Substitutions in an antibody Fv against a NIPSNAP domain-containing protein

The target is a NIPSNAP domain-containing protein from Sordariomycetes: MKISFAFLFALPATLARQQPPTELRSYTLATVNATNQYVQIWKKHIESLKQFNITTRAVWTPEGNDKQVMALVQYAIGDDPADVGAAYMASEAFTNDMVGFNFSNFESVVSTVLDPTSFSPVL

The starting Fv, with VH and VL each numbered sequentially, is: VH: QVQLVQSGAEVKKPGASVKVSCKASGYKQLLLFSHWVRQAPGQGLEWMGYIILIVDEAKYAQNFQDRVTMTRDTSISTAYMELSRLRSDDTAVYYCARQGGRISDDPNMYWGQGTTVTVSS VL: DIVMSQSPSSLSASVGDRVTITCKSSQSLLYTSNNKNLLAWYQQKPGKSPKLLIYWGSNRASGVPDRFSGSGSGTDFTLTISSLQPEDFATYYCQQAGLIMTFGQGTKLEIK

This is the structural model for those sequences.
């Protein structure tokens, strides 16, 4: 196999992570009722995410905004959050969690993948 | 009953761009993946990529990666595919397909009617 | 990337015949996480979108007649039509049924 410029770029990108990737998910809902409903769904997500080796570190509702849910999740070392997250959202487990929830209730969903610093106290 | 309705046929010149839309209606609101698949005249089905509608994240097939953009408008359940720098061999029928999470007895996959794009000088 | 190969590329058969179409993948489609073959078969008639026939290698989709059956595992899969009907004139595609959708090149079935 010829080691080419294109091959090198593809290969390092897929193997780069040495720390468990952490992701902050922020959900803005259309109504307070939808937000409360989605908080209850997160109780189910905590368990269903484990099937994909995704650990939930926290689920919050921010002060001063009653239409937001925030969740901090952590992936296994070597996993790509985008690929594993897509597999989870395509799963029967995720589908079962979301039964009865209207996706038009999501006004925005923001995901930020984070690498911990060496000095971070917890993560 | 889930229905996917795509925008109408397009005629384009080489070098232009085309944007095809796909609007979903019906009861299955867990259809989070919008795939795009094209078929040139007399040819097979060629996957172009998907977008995950709730998180606005896309994955493109390698041979389209530098020319395709997939977007969405979740308020009206519409997904879009835009193909730029069109060539005559991009003449094809473009299909959207929506996929949700698997359910035991339901593959949870639905197809639009197709959109014909003709690229000619 | 997974490559899907179908055989034959075309065939002609008479009403009532048994027809077999084969599909081979470059990698195993048997996924140990759920113990399922992620392989689908589609039927497409001229001017129409593809219609799902078989999922998970051998499961018939709702409304698909029982003359259609899927078999095989791993890398080798077969679609069988046990008694060909006039409405079965179509092109048939196998598909790797993960989130990345990879289709075989198709088999055109003509009824004679």
């Amino acid at each position: 196999m010829k080691i080419s410029f294109a091959f090198l770029f593809a290969l390092p990108a897929t193997l780069a992570r040495q720390q468990p990737p952490t992701e902050l998910r922020s959900y803005t809902l259309a109504t307070v009722n939808a937000t409360n409903q989605y908080v209850q769904i997160w109780k189910k997500h905590i368990e269903s995410l484990k099937q994909f080796n995704i650990t939930t570190r926290a689920v919050w509702t921010p002060e001063g905004n009653d239409k937001q849910v925030m969740a901090l999740v952590q992936y296994a070392i070597g996993d790509d959050p985008a690929d594993v997250g897509a597999a989870y959202m395509a799963s029967e487990a995720f589908t079962n969690d979301m039964v009865g929830f209207n996706f038009s209730n999501f006004e925005s969903v923001v995901s930020t993948v984070l690498d911990p610093t060496s000095f971070s106290p917890v993560l | 009953q889930v229905q996917l309705v795509q925008s109408g046929a397009e005629v384009k010149k080489p070098g232009a761009s085309v944007k095809v839309s796909c609007k979903a209606s019906g009861y299955k609101q867990l259809l989070l993946f919008s795939h795009w698949v094209r078929q040139a005249p007399g040819q097979g089905l060629e996957w172009m990529g998907y977008i995950i509608l709730i998180v606005d994240e896309a994955k493109y097939a390698q041979n389209f990666q530098d020319r395709v953009t997939m977007t969405r408008d979740t308020s009206i359940s519409t997904a879009y595919m835009e193909l730029s720098r069109l060539r005559s061999d991009d003449t094809a029928v473009y299909y959207c397909a929506r996929q949700g999470g698997r359910i035991s007895d339901d593959p949870n996959m639905y197809w639009g009617q197709g959109t014909t794009v003709t690229v000619s000088s | 990337d997974i490559v899907m190969s179908q055989s034959p590329s075309s065939l002609s058969a008479s009403v009532g015949d048994r027809v077999t179409i084969t599909c081979k993948s470059s990698q195993s489609l048997l996924y140990t996480s759920n113990n399922k073959n992620l392989l689908a078969w589609y039927q497409q008639k001229p001017g129409k979108s593809p219609k799902l026939l078989i999922y998970w290698g051998s499961n018939r989709a709702s409304g698909v007649p029982d003359r259609f059956s899927g078999s095989g595992s791993g890398t080798d899969f077969t679609l069988t039509i046990s008694s060909l009907q006039p409405e079965d004139f179509a092109t048939y595609y196998c598909q790797q049924a993960g989130l990345i959708m990879t289709f075989g090149q198709g088999t055109k079935l003509e009824i004679k």

Every structure and outcome here comes from comparing computed models, and none is measured.

VH Y50 grazes target A86, and VH I54 rests against target F106. If VH Y50R + VH I54L were adopted, would the pair be worth keeping? Result: No, predicted binding declines steeply. The design has no reliable bound structure, and the two substitutions cannot be judged separately.

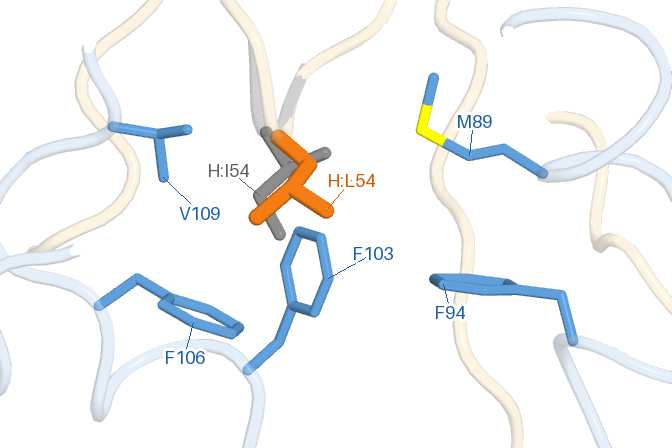
VH I54L is shown with the old side chain gray, the new one orange, and target M89, F94, F103, F106 and V109 blue. In every panel, a dashed line is a polar contact in that particular model; some don't hold up in repeat predictions, and the text doesn't count them.

VH S104 hydrogen-bonds to target E92, while VL L99 covers target A86 and A90. Does VH S104Y + VL L99R show enhanced predicted affinity over the reference, still the starting Fv? Result: No, greatly diminished. No convincing complex emerges. A charge against two alanines or a bulky ring replacing serine could each be responsible.

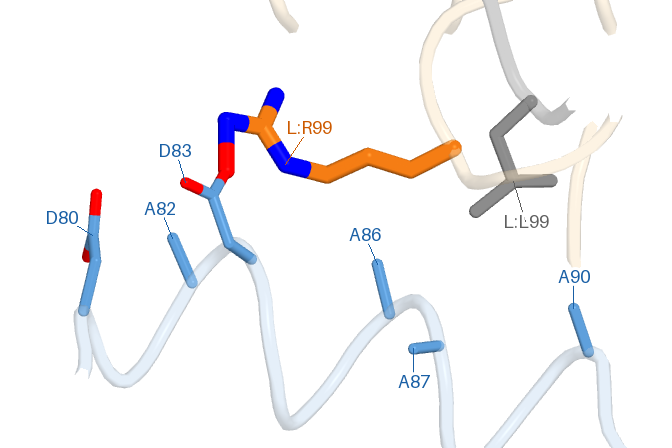
VL L99R appears with target D83, A86, A87 and A90.

The backbone of VH R102 hydrogen-bonds to that of target A90. Suppose someone swaps in VH R102N: is that an upgrade for binding? Result: Yes, a predicted upgrade, and this design becomes the reference. Asparagine lies against target T95 instead. A shorter, neutral side chain may fit more comfortably along this helix.

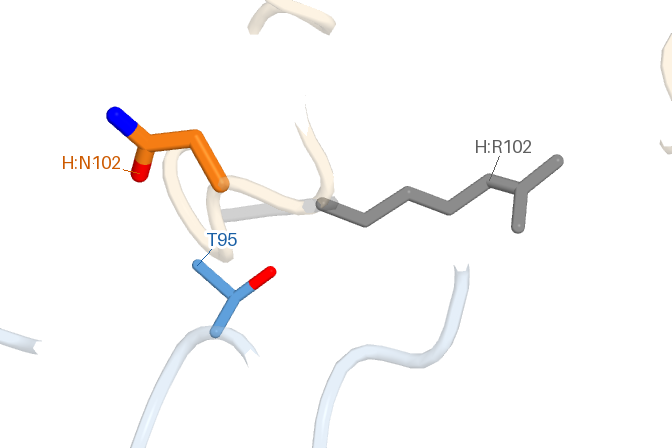
VH R102N appears with target T95, the earlier binder overlaid on the new pose.

Neither VH E57 nor VL Y31 keeps in contact with the target. Could VH E57T + VL Y31D weaken the interaction? Result: Unlikely; it is predicted to stay similar, and the reference stands. VH L30 gains contact with target F103, but neither new residue engages the target, which probably explains the indifference.

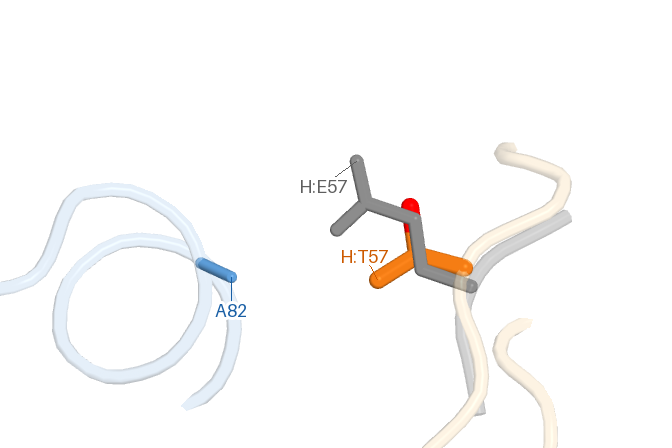
VH E57T is drawn with target A82.

VH E57R reverses the charge of that same unengaged glutamate. Compare this design with the reference: which is predicted to bind more tightly? Result: Neither; they look equivalent, so glutamate stays. Arginine forms a salt bridge with target E23 and a hydrogen bond to target S111. The cost of taking these polar groups out of water may cancel the benefit.

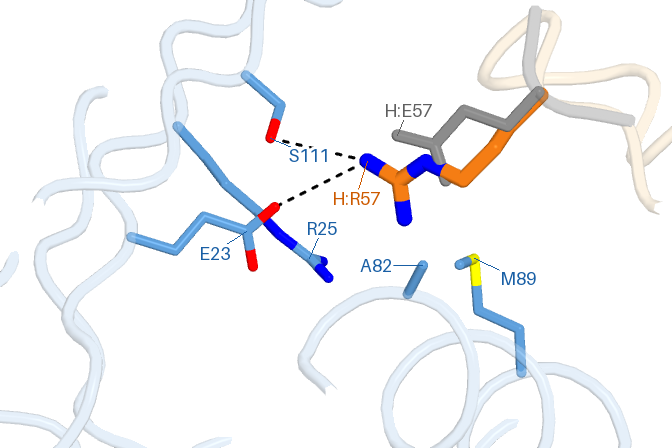
VH E57R appears with target E23, R25 and S111.

VH I54 meets target F106, whereas VL T102 has no lasting target partner. Would VH I54V + VL T102R be a step backward? Result: Yes, predicted binding worsens sharply. The Fv cannot be placed with confidence. Valine may leave a hydrophobic gap, or arginine may disturb CDR-L3.

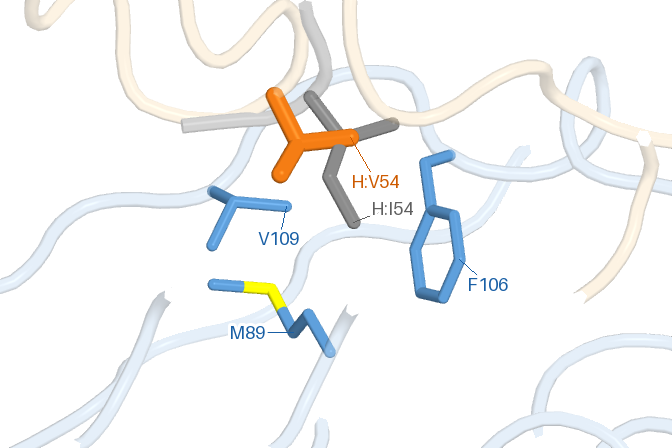
VH I54V is overlaid on the earlier pose, with target M89, F106 and V109.

VH Y50 only brushes target A86. If VH Y50T were adopted alone, would it be worth keeping? Result: No, predicted binding declines severely, leaving no dependable pose. So light a contact hardly explains this. Since the design containing VH Y50R also fares badly, the tyrosine may support the surrounding binding loops.

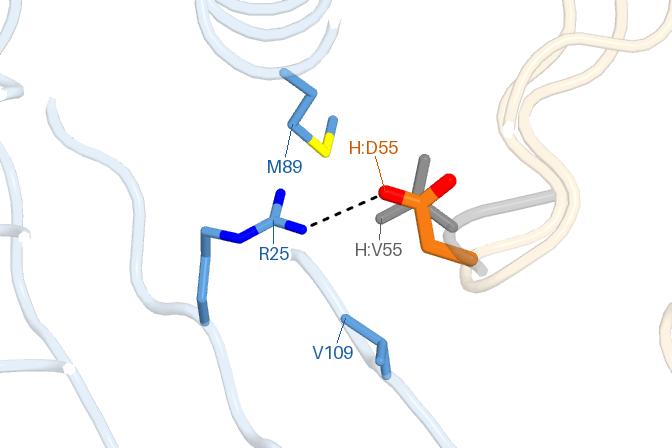
VH V55D is drawn with target R25, M89 and V109.

Does VH V55D + VH N102F, which replaces residues lying against target V109 and T95 respectively, show enhanced predicted affinity over the reference? Result: No, comparable, and neither substitution is kept. Aspartate still meets target V109 and adds a salt bridge to target R25, while phenylalanine only skims target A90. VH L30 also picks up target F103. Gains and losses may offset each other.

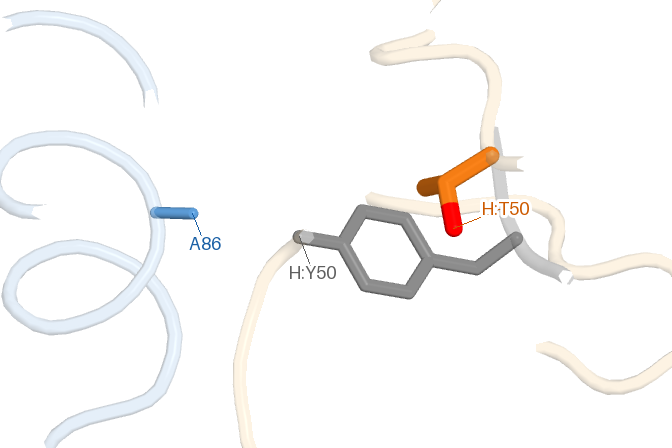
VH Y50T is drawn with target A86.

VH Q29 lightly touches target F101 and N102, and VH Q99 makes no consistent target contact. Suppose someone swaps in VH Q29F + VH Q99R: is that an upgrade? Result: No, a large predicted downgrade. There is no trustworthy complex to inspect, and the sparse original contacts do not explain the loss.

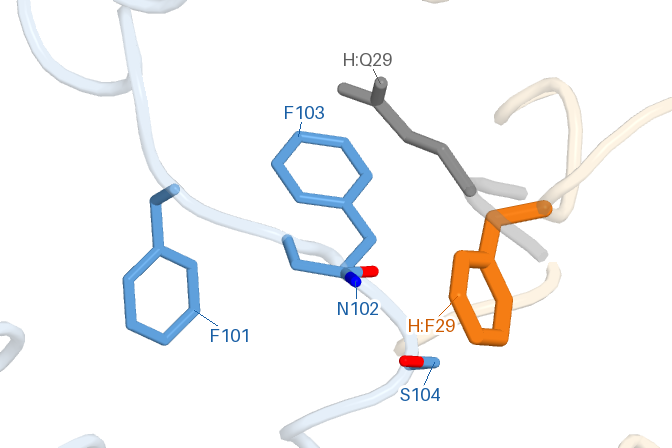
VH Q29F appears with target F101, N102, F103 and S104.

VL Y31 has no stable hold on the target. Could VL Y31V weaken the interaction? Result: Unlikely; modelled binding stays similar, and the reference is unchanged. Valine is equally unengaged. Elsewhere, VH I103 meets target A90, and VH E57 approaches the likewise negative target E23. Together with the earlier aspartate, this suggests VL position 31 contributes little.

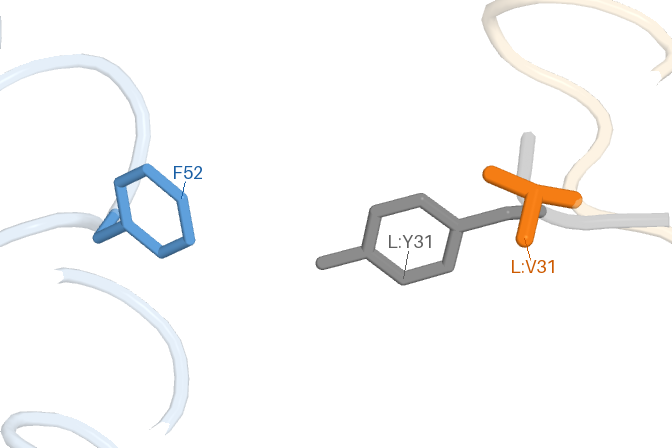
VL Y31V is drawn with target F52.

VH I103 lies against target E92 and T95. Compare VH I103V with the reference: which is expected to bind more tightly? Result: Neither; they look equivalent, and isoleucine stays. The Fv shifts, and valine settles against target A90 with a hydrogen bond between their backbones. One set of helix contacts seems to replace another of similar value.

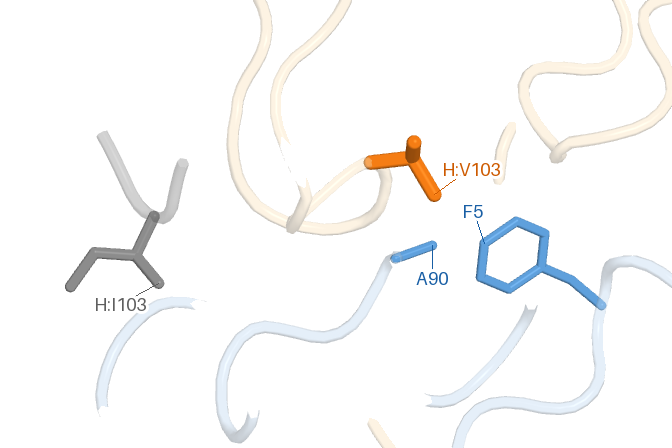
VH I103V appears with target F5 and A90, the earlier binder overlaid on the new pose.

VH Q29 skims target F101 and N102, while VH I103 contacts target E92 and T95. Would VH Q29S + VH I103L be a step backward? Result: Yes, predicted binding worsens greatly, with no credible pose. VH position 103 may prefer the beta-branching shared by isoleucine and valine, but losing the glutamine could matter as much.

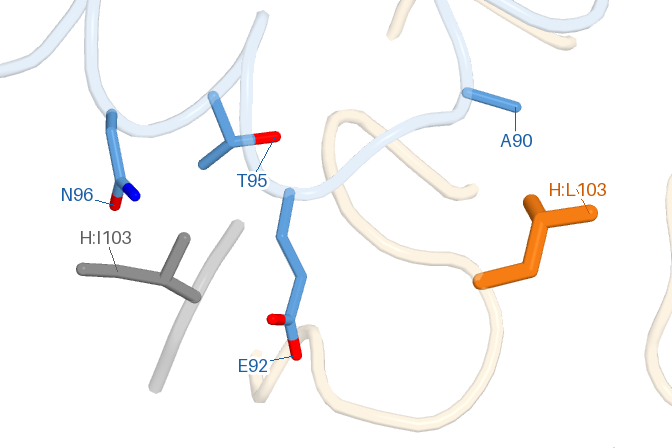
VH I103L is overlaid on the earlier pose, with target A90, E92, T95 and N96.

VH I54 touches target F106, and VL N35 has no regular target partner. If VH I54F + VL N35G were adopted, would the pair be worth keeping? Result: Yes, predicted binding improves, and both join VH R102N in the reference. In a shifted pose, phenylalanine reaches target M89, F94, F103 and F106, while glycine stays unengaged. VH L30 gains target F103 and VH Y50 settles on target A86, although VH L32 loses target F94 and VH E57 nears target E23. An aromatic ring filling this hydrophobic cluster is a plausible reason, but the glycine's share is unknown.

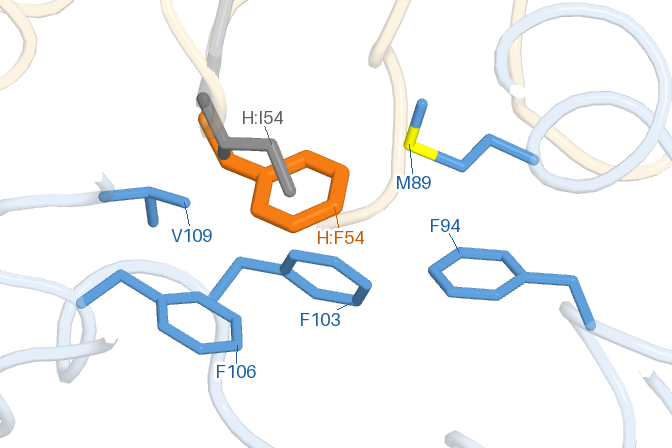
VH I54F appears with target M89, F94, F103, F106 and V109.

VH V55 now sits against target M89 and V109, and VH I103 just reaches target A90. Does VH V55D + VH I103L show enhanced predicted affinity over the reference? Result: No, greatly diminished, and no reliable complex forms. Aspartate is tolerated in an earlier pairing, whereas both designs with this leucine do badly. That casts suspicion on leucine, though a charge beside VH F54 could also be costly.

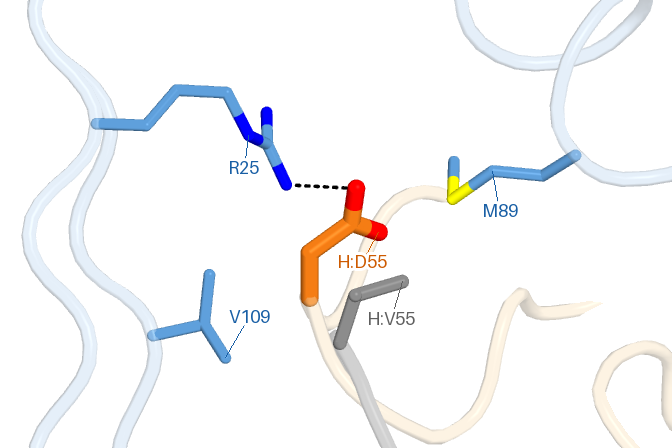
VH V55D is shown with target R25, M89 and V109.

VH V55 contacts target M89 and V109, while VH G101 shares a backbone hydrogen bond with target S91. Suppose someone swaps in VH V55F + VH G101I: is that an upgrade? Result: No, a predicted downgrade. The new ring contacts target M89, F94, F106 and V109, but VH F54 gives up the first three and picks up target S104. Isoleucine merely brushes target T95. The neighboring rings appear to compete for one patch, and replacing glycine may add strain.

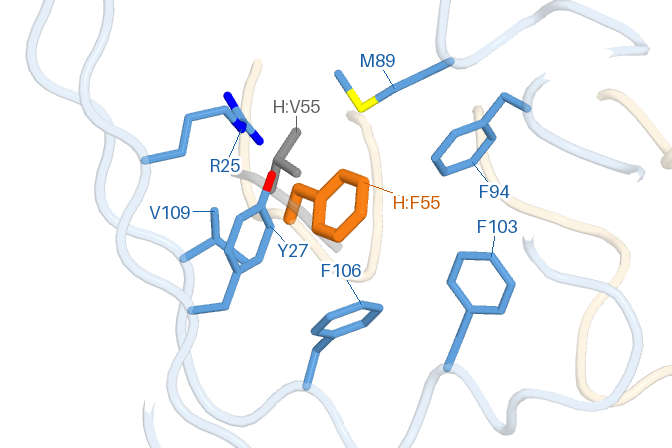
VH V55F appears with target M89, F94, F103, F106 and V109.

VH G101 bonds to the backbone of target S91, and VH N102 rests on target E92 and T95. Could VH G101F + VH N102Y weaken the interaction? Result: Yes, it is predicted to weaken it greatly. The Fv moves, with phenylalanine on target T95 and tyrosine grazing target A90. VH Y50 loses its packing against target A86, though VH D105 escapes the like charge of target E92. Two large rings probably crowd a loop that runs close to the target.

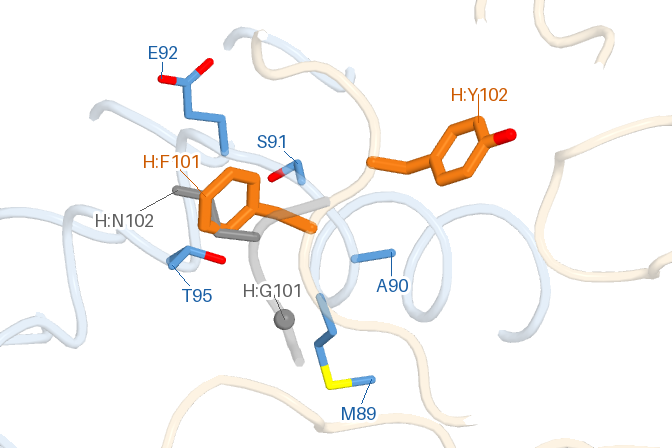
VH G101F + VH N102Y is drawn with target M89, A90, S91, E92 and T95.

Neither VH Q99 nor VL S33 holds a persistent target contact. Compare VH Q99R + VL S33L with the reference: which is predicted to bind more tightly? Result: The new design, by a wide margin, and it becomes the reference. Leucine lies against target F52, while arginine remains unengaged. VH N102 adds contact with target S91 and a hydrogen bond to target T95, and VH S104 meets target E92, although VH G101 loses its backbone bond. Leucine plausibly extends the hydrophobic interface and arginine may reshape CDR-H3, but neither is tested alone.

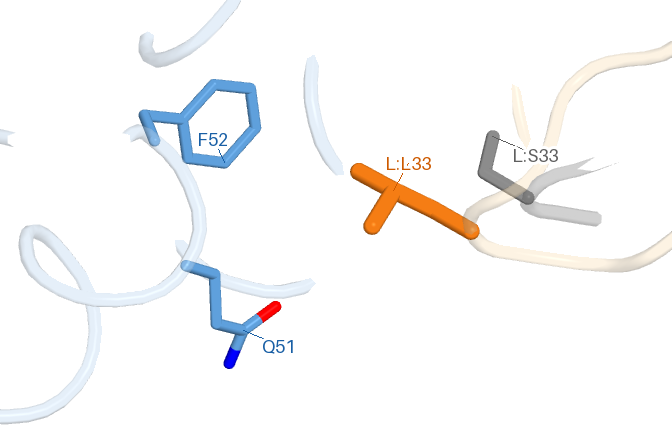
VL S33L appears with target Q51 and F52.

The best design carries VH I54F + VH Q99R + VH R102N + VL S33L + VL N35G and is predicted to bind far better than the starting Fv, with a confidently modelled interface: VH: QVQLVQSGAEVKKPGASVKVSCKASGYKQLLLFSHWVRQAPGQGLEWMGYIILFVDEAKYAQNFQDRVTMTRDTSISTAYMELSRLRSDDTAVYYCARRGGNISDDPNMYWGQGTTVTVSS VL: DIVMSQSPSSLSASVGDRVTITCKSSQSLLYTLNGKNLLAWYQQKPGKSPKLLIYWGSNRASGVPDRFSGSGSGTDFTLTISSLQPEDFATYYCQQAGLIMTFGQGTKLEIK

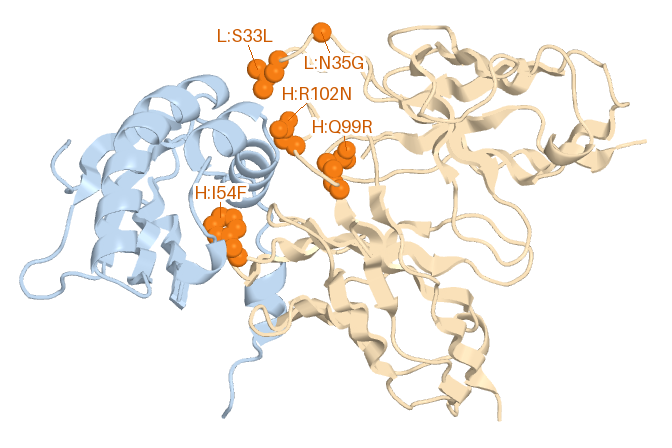
The whole complex shows the target in pale blue and the Fv in pale orange, with side chains that differ from the start as orange spheres.

The predictions favor hydrophobic coverage of target M89, F94, F103, F106 and V109, supplied by an aromatic ring at VH 54, leucines at VH 30 and 32, and a compact valine at VH 55. VH F33, VH I52 and VL L99 cover the alanine-rich helix around target A86, and VH K59 pairs with target D83. Along target A90 to T95, the models prefer glycine at VH 101, a small polar asparagine at VH 102 and a beta-branched residue at VH 103. Leucine at VL 33, reaching target F52, is favored together with arginine at VH 99.

The predictions argue against replacing VH Y50 despite its modest contact and, less certainly because the substitutions come in pairs, against a second ring at VH 55, bulk at VH 101, leucine at VH 103, replacing VH Q29 or putting a charge at VL 99. Designs that add salt bridges to target E23 or R25 bring no predicted gain.